Researcher: The target is 50S ribosomal protein L30 from a candidate-phylum bacterium, a component of the large ribosomal subunit; the chain shown may be only one domain of it. The binder is a nanobody.
Target sequence: MAKKLKVTLVKSIIGLSPKQEGTVHALGLRRIRQVVEHDDTPTIRGMISQVVFAVEVTEGRGAAVAEQGEPKVSRADRGIEPSGSKKKAERSEAS
Starting nanobody: EVQLLESGGGLVQAGDSLRLSCAASGRTSSILMVGWFRQAPGKEREFVAAIISIGDRTYYADSVKGRFTISRDNAKNTVYLQMNSLKPEDTAIYYCAASRRASPTYYYRPGLYDYWGQGTQVTVSS

The predicted pose of the binder on its target:
Amino acid sequence: MAKKLKVTLVKSIIGLSPKQEGTVHALGLRRIRQVVEHDDTPTIRGMISQVVFAVEVTEGRGAAVAEQGEPKVSRADRGIEPSGSKKKAERSEAS
Amino acid sequence: EVQLLESGGGLVQAGDSLRLSCAASGRTSSILMVGWFRQAPGKEREFVAAIISIGDRTYYADSVKGRFTISRDNAKNTVYLQMNSLKPEDTAIYYCAASRRASPTYYYRPGLYDYWGQGTQVTVSS
């Protein structure tokens, strides 16, 4: 049977373009941290790709694995906040 | 179960180019993101680049932007890191890593990645 994808909205839908907002809604997402499951199909992957910057995706195998929220902050991650993260990370994707 | 094998490392001169390969085997359909990390002697492992398998979204550390390019070949289950204009500061062991999570927020964190290769040495002499 089909593999599943779990899709979690991790950025606000406020401020998305009408097309992006429509895609998020078509995936069944309405609010931050909402999780939906979909069959892993080329159509669903295409929709996800349109909004990949706003969602987190995991494989749905082991559907009881609800721990795909924030990963645990390791000791190596504590001092590693993306420097100028809003400006640099977002700007690099514009190119 | 996924196994990752890096190749393509070596000794080069400053200004040279090198291409690293990361071949994945096993349950490769479970991989949603692949990243490259590097670790120089006496330093912590640092993020280099990542690619999300859904779409072509790529991410780069500021220190390599414009010089390195991550890409993938789905037919060969292989991800590449093309490294141009290499500097002595790029000298490190380069690790390929794969995640069953694709995250636009945490792609740079080692803790996101479930599988790791053994690493390949890149040495850039002046």
Where does the nanobody sit?

Modeller: On a strand of the target, V55 to E59, with L5 on another strand, the loop V52 to A54 next to it, and R45, I48 and S49 on a helix. V10 and K11 add a loop edge, and K3 lies near the rim. So the site mixes a greasy patch (V10, V52, F53, V55, V57) with acidic E56 and E59 and a few basic residues. Both chains are numbered sequentially, so the nanobody numbers follow no antibody scheme.

The structures and the binding outcomes discussed here are computational predictions, not measurements. An edit is carried forward only if it scores above the parent, the best design so far.

Researcher: Start with CDR3. P104 packs on target V10, F53 and V55. What does P104N do?

Modeller: It scores below the parent, so proline stays. The pose shifts, and N104 hydrogen-bonds to the backbone of target V52 and F53 while still packing on F53. Contact with V10 and V55 is gone. A polar side chain is probably a poor substitute for an apolar one on this greasy patch.

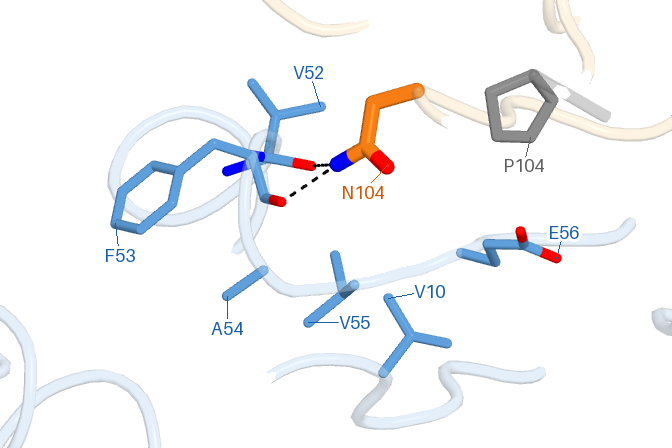
P104N, with the old side chain in gray, the new one in orange and target residues including V10, F53 and V55 in blue. Only one of the repeated predictions is pictured each time, with dashes for its possible hydrogen bonds; the discussion ignores those that don't recur across predictions.

Researcher: In CDR2, R57 packs on target V52. How does R57N compare?

Modeller: R57N is predicted to be deleterious, and the parent stands. N57 still packs on V52, but the pose shifts and the hydrogen bond from the binder's S29 to target K3 disappears. The contacts give no clear reason for the drop.

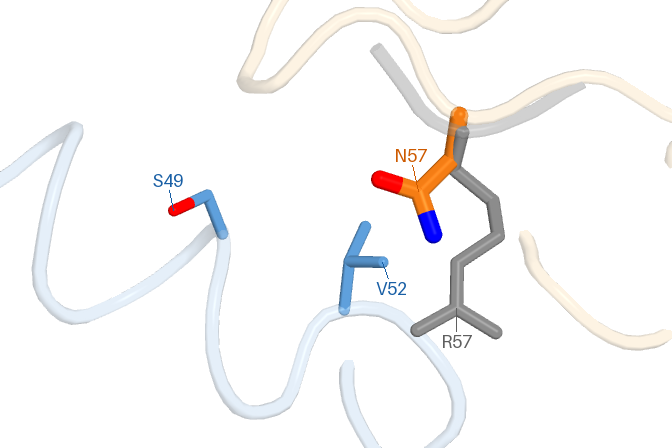
R57N in CDR2, shown with target S49 and V52.

Researcher: A102, in CDR3, pairs backbone to backbone with target V57. What happens with A102P?

Modeller: This variant falls far below the parent and is set aside. The model no longer settles on a credible placement for the nanobody, so there are no new contacts to read. Proline is poorly suited to backbone hydrogen bonding, which may be why it fails where the backbone does the work.

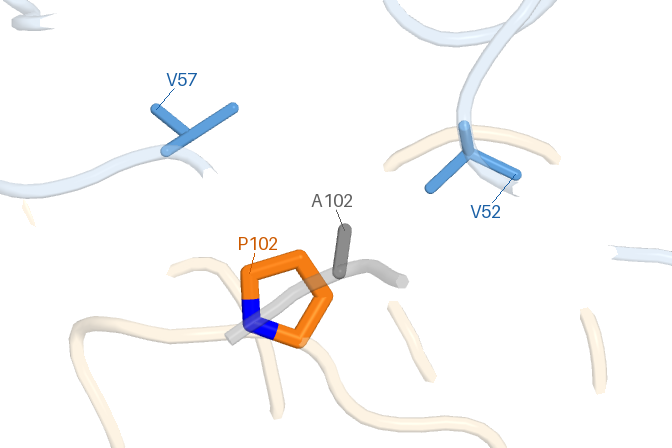
A102P in CDR3, shown with target V52 and V57.

Researcher: Next to it, R101 makes a salt bridge with target E56, packs on T58 and Q68, and hydrogen-bonds to the backbone of Q68 and G69. Does R101T matter?

Modeller: Hardly: it is predicted to be neutral, and R101 is kept. In a shifted pose, T101 packs on E56 and hydrogen-bonds to T58. Elsewhere, the binder's L32 now packs on target E59, and its R100 pairs with E59 through the backbone. These gains may offset the lost salt bridge.

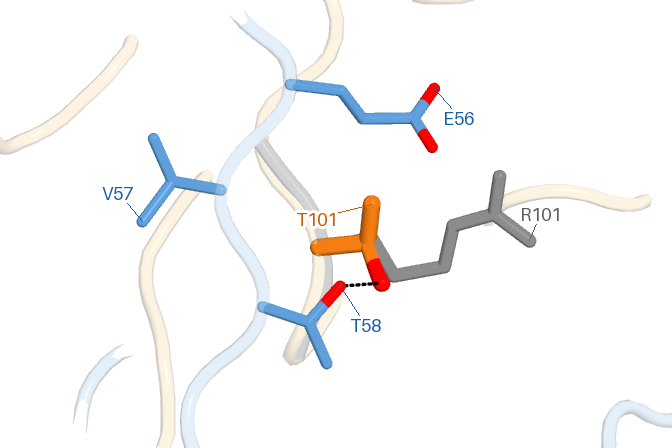
R101T in CDR3, shown with target E56, V57 and T58.

Researcher: Further along CDR3, R109 only grazes target V73. What about R109Y?

Modeller: It scores level with the parent, which remains in place. Y109 packs on target P71 and V73, and the binder's D62, Y108 and P110 pick up contacts with S83, E81 and D77 respectively. All of that lies away from the main patch, and the extra contact brings no predicted benefit.

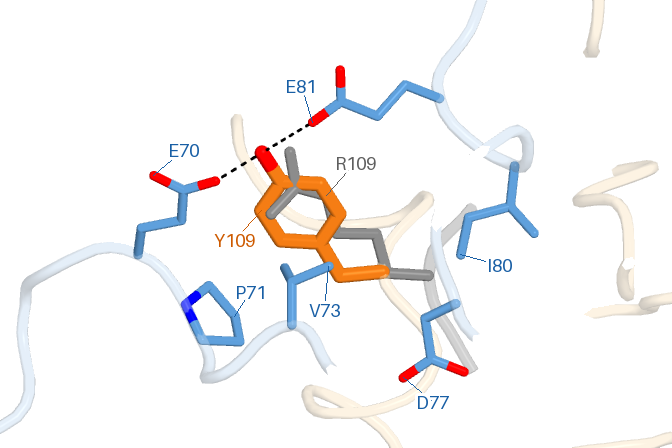
R109Y in CDR3, shown with target residues including P71, V73 and D77.

Researcher: Back to R101, with its salt bridge to E56 and its contacts at T58, Q68 and G69. How does R101H do?

Modeller: Below the parent, so arginine stays again. H101 hydrogen-bonds to target T58 and packs on T58 and V65 in a shifted pose, while L32 gains contact with E59. The salt bridge to E56 is gone, but R101T loses it too without a penalty, so that loss alone cannot explain the result.

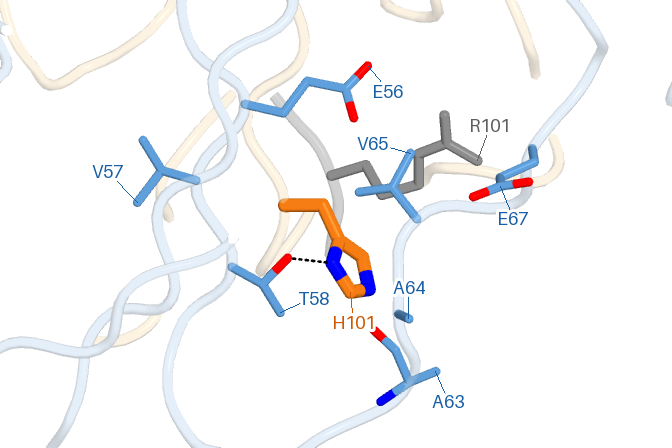
R101H in CDR3, shown with target residues including E56, T58 and V65.

Researcher: P104 still covers target V10, F53 and V55. How does P104M, which is also apolar, compare?

Modeller: It is predicted to be strongly deleterious. No dependable pose emerges, so the parent is unchanged. Being apolar is evidently not enough at this position; a long, flexible side chain may not fit where compact proline does.

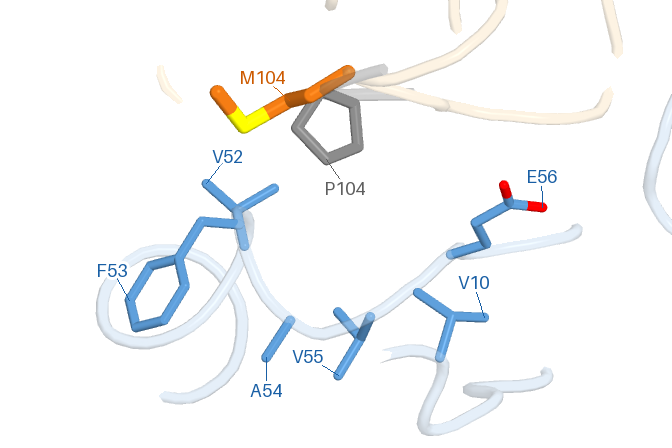
P104M in CDR3, shown with target residues including V10, F53 and V55.

Researcher: Y107, also in CDR3, has no steady contact with the target. What does Y107I do?

Modeller: The prediction puts this variant below the parent. I107 makes no steady contact either, but the pose shifts and the nearby P104 loses its packing on target V10 and V55. Y107 may therefore support the loop indirectly, and it stays.

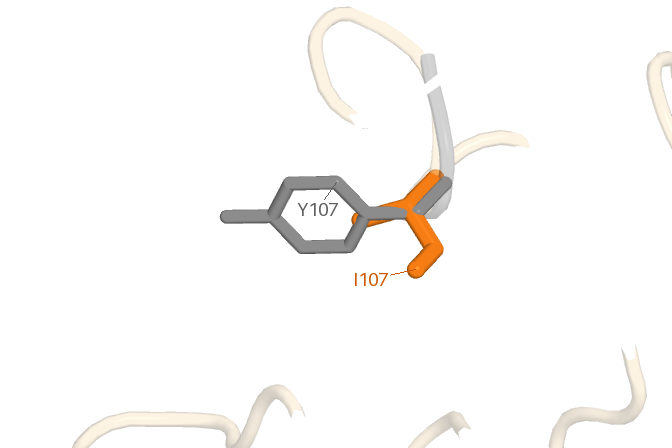
Y107I in CDR3, at a position with no target residue close by.

Researcher: In CDR1, S29 hydrogen-bonds to target K3. What is the effect of S29G?

Modeller: Nothing noticeable: it scores about the same, and serine is retained. G29 merely brushes K3 in a slightly different pose. That hydrogen bond at the rim probably contributes little.

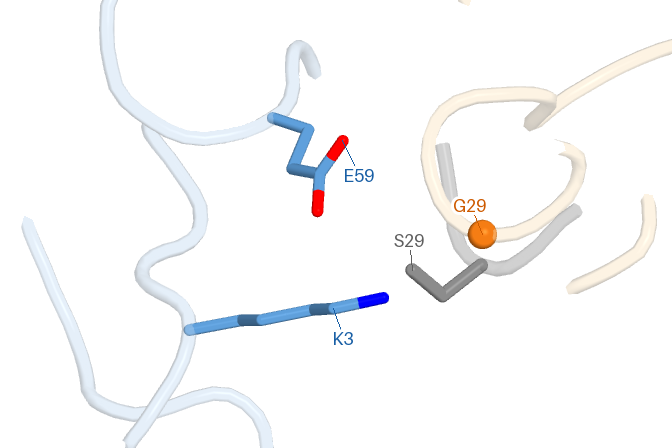
S29G in CDR1, shown with target K3 and E59.

Researcher: G111, late in CDR3, just reaches target D77. And G111A?

Modeller: Also neutral, so the parent holds. A111 has no steady contact with the target. The pose shifts and R101 loses its salt bridge with E56, yet the ranking barely moves, much as with R101T.

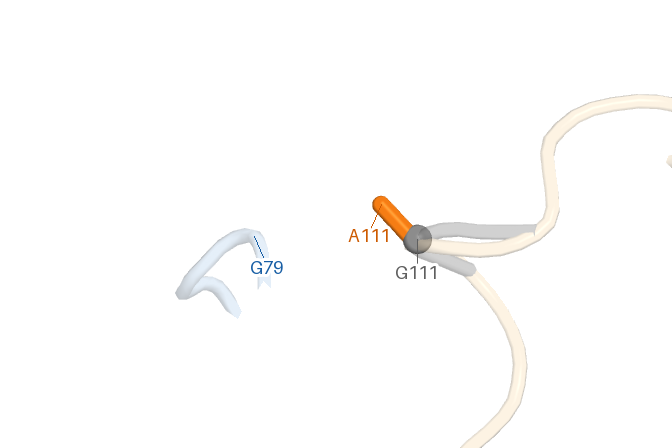
G111A in CDR3, shown with target G79.

Researcher: Y106, in CDR3, packs on target E70 and P71. What does Y106R change?

Modeller: This variant scores above the parent and becomes the new one, so R106 is carried forward. R106 forms a salt bridge with target E56 and packs on E81, while R101 gives up its own bridge to E56 as the pose shifts. A positive side chain plausibly suits this acidic stretch better than tyrosine does.

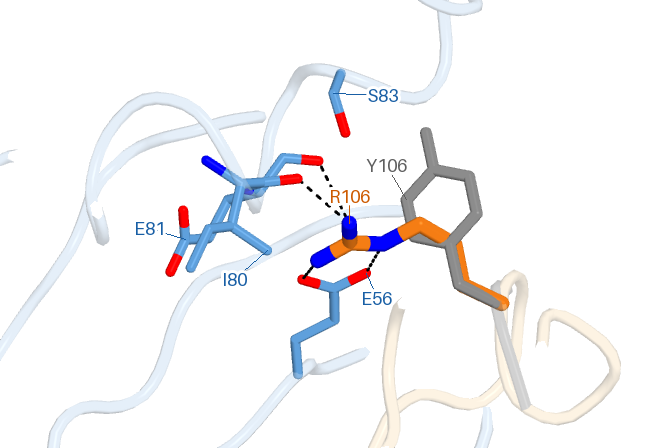
Y106R in CDR3, shown with target E56, I80, E81 and S83.

Researcher: With R106 in place, L32 in CDR1 packs on target V57 and T58. Would L32R exploit the acidic side too?

Modeller: It is predicted to be deleterious, and leucine stays. R32 packs on target E59, but the contacts with V57 and T58 go and no salt bridge appears in return. Positive charge seems to help only where it finds a real partner.

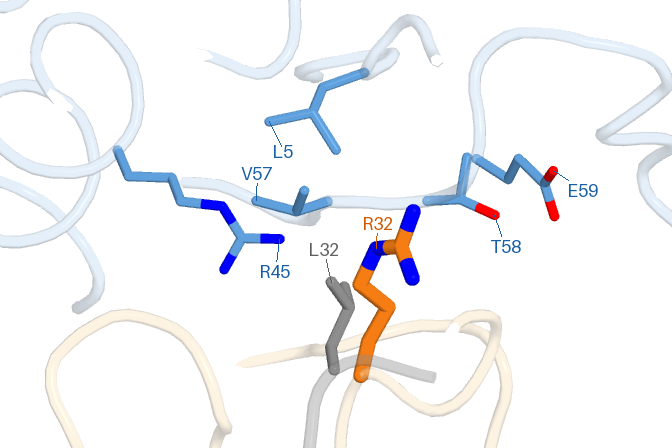
L32R in CDR1, shown with target residues including V57, T58 and E59.

Researcher: In this parent, R101 packs on target T58 without the bridge to E56. Is R101K different?

Modeller: Barely; the two rank together, and arginine remains. K101 packs on T58 as well, though the pose shifts. Both side chains are long and positively charged, which fits the lack of change.

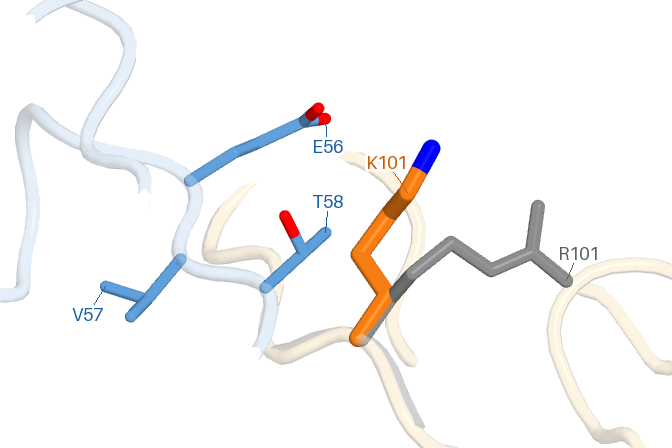
R101K in CDR3, shown with target E56, V57 and T58.

Researcher: I52, in CDR2, packs on target V52. What does the much larger I52W do?

Modeller: It scores far below the parent, so isoleucine is kept. W52 actually touches more of the target, packing on V52 and V57, but the pose shifts. The likeliest problem is bulk: tryptophan may be too large for this spot.

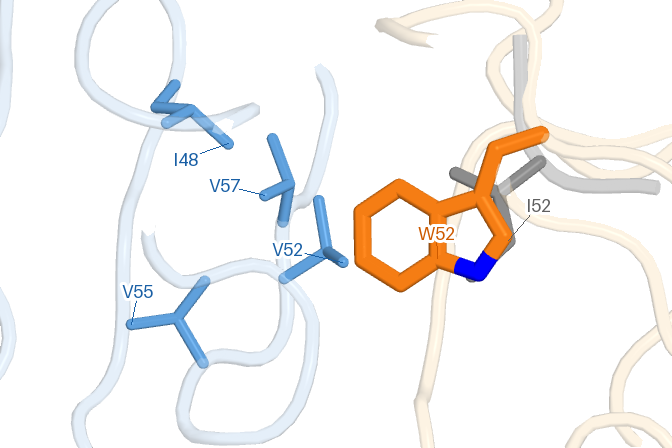
I52W in CDR2, shown with target I48, V52, V55 and V57.

Researcher: P104 now packs on target V10, F53, V55 and E56. How does P104W fare?

Modeller: Below the parent, and proline stays once more. W104 moves onto target I48, V52, V55 and V57. Meanwhile the binder's I52 loses V52 and its I54 loses S49, so the large ring probably crowds out its CDR2 neighbours.

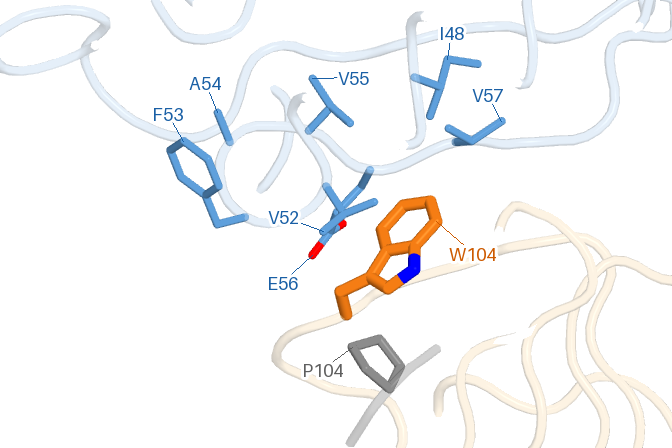
P104W in CDR3, shown with target residues including I48, V52, V55 and V57.

Researcher: S29 now barely meets target K3. What does S29K do there?

Modeller: Surprisingly little: it is predicted to be neutral, and serine stays. K29 puts a like charge close to K3, which should be unfavourable, but the pose shifts and this rim position appears tolerant.

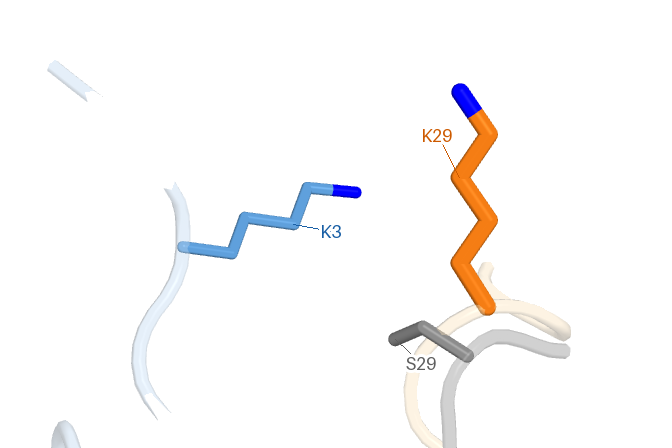
S29K in CDR1, shown with target K3.

Researcher: L32 still packs on target V57 and T58. What about L32Y?

Modeller: L32Y is predicted to be beneficial, so Y32 joins R106 in the parent. Y32 packs on target L5, T58 and E59, and after a shift in pose R101 regains its salt bridge with E56. An aromatic ring with a polar hydroxyl plausibly suits a border between greasy and polar residues.

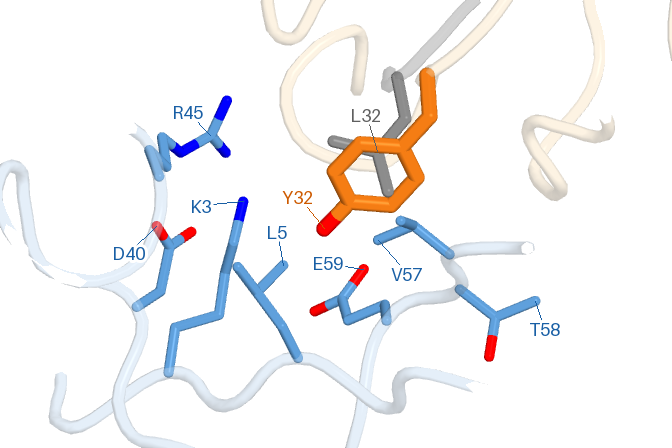
L32Y in CDR1, shown with target residues including L5, T58 and E59.

Researcher: G111 has no steady target contact in this parent. Does G111E alter anything?

Modeller: No real change: the variant matches the parent, and glycine stays. E111 finds no steady contact either, so despite a shifted pose the added charge has little to act on.

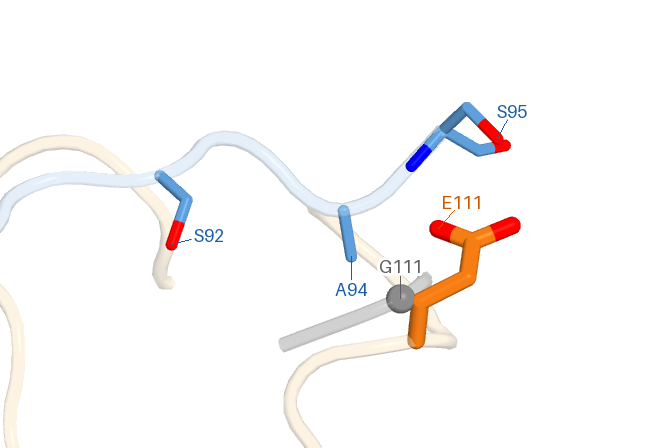
G111E in CDR3, shown with target S92, A94 and S95.

Researcher: Which design is the best overall, then?

Modeller: The one carrying Y106R + L32Y, which is predicted to be far better than the starting nanobody.
Final nanobody: EVQLLESGGGLVQAGDSLRLSCAASGRTSSIYMVGWFRQAPGKEREFVAAIISIGDRTYYADSVKGRFTISRDNAKNTVYLQMNSLKPEDTAIYYCAASRRASPTRYYRPGLYDYWGQGTQVTVSS

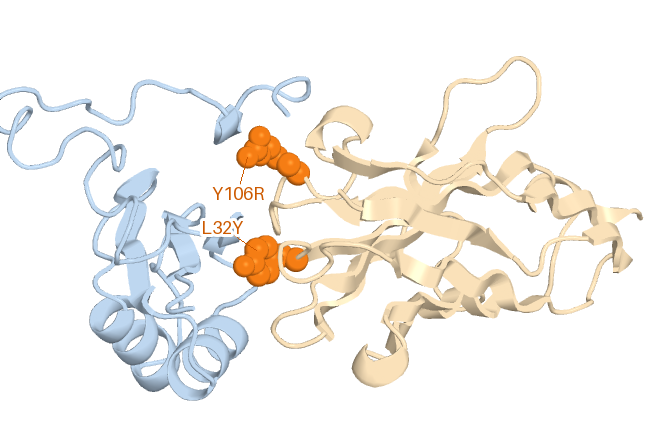
The whole final complex, with the target in pale blue, the nanobody in pale orange and the changed side chains, R106 and Y32, as orange spheres.

Researcher: What does this target want from a binder?

Modeller: The predictions favor a compact apolar core with positive charge beside it. At 104, proline covers target V10, F53, A54, V55 and E56; polar asparagine, flexible methionine and bulky tryptophan all score lower. At 52, isoleucine suits V52 and tryptophan is to be avoided. I54 spans R45, I48, S49 and V57, but no edit tests it.

At 106, arginine is favored over tyrosine and pairs with E56. Position 101 also reaches E56 and T58, yet it accepts threonine or lysine in the parents where they were tried; only histidine scores lower. At 32, tyrosine is favored over leucine, and arginine is not, even with E59 nearby.

Keep proline out of 102, where the backbone pairs with V57. Keep R57 and Y107 as well, though the contacts explain neither fully. Positions 29, 109 and 111 tolerate the edits tried, so they offer freedom rather than predicted gains.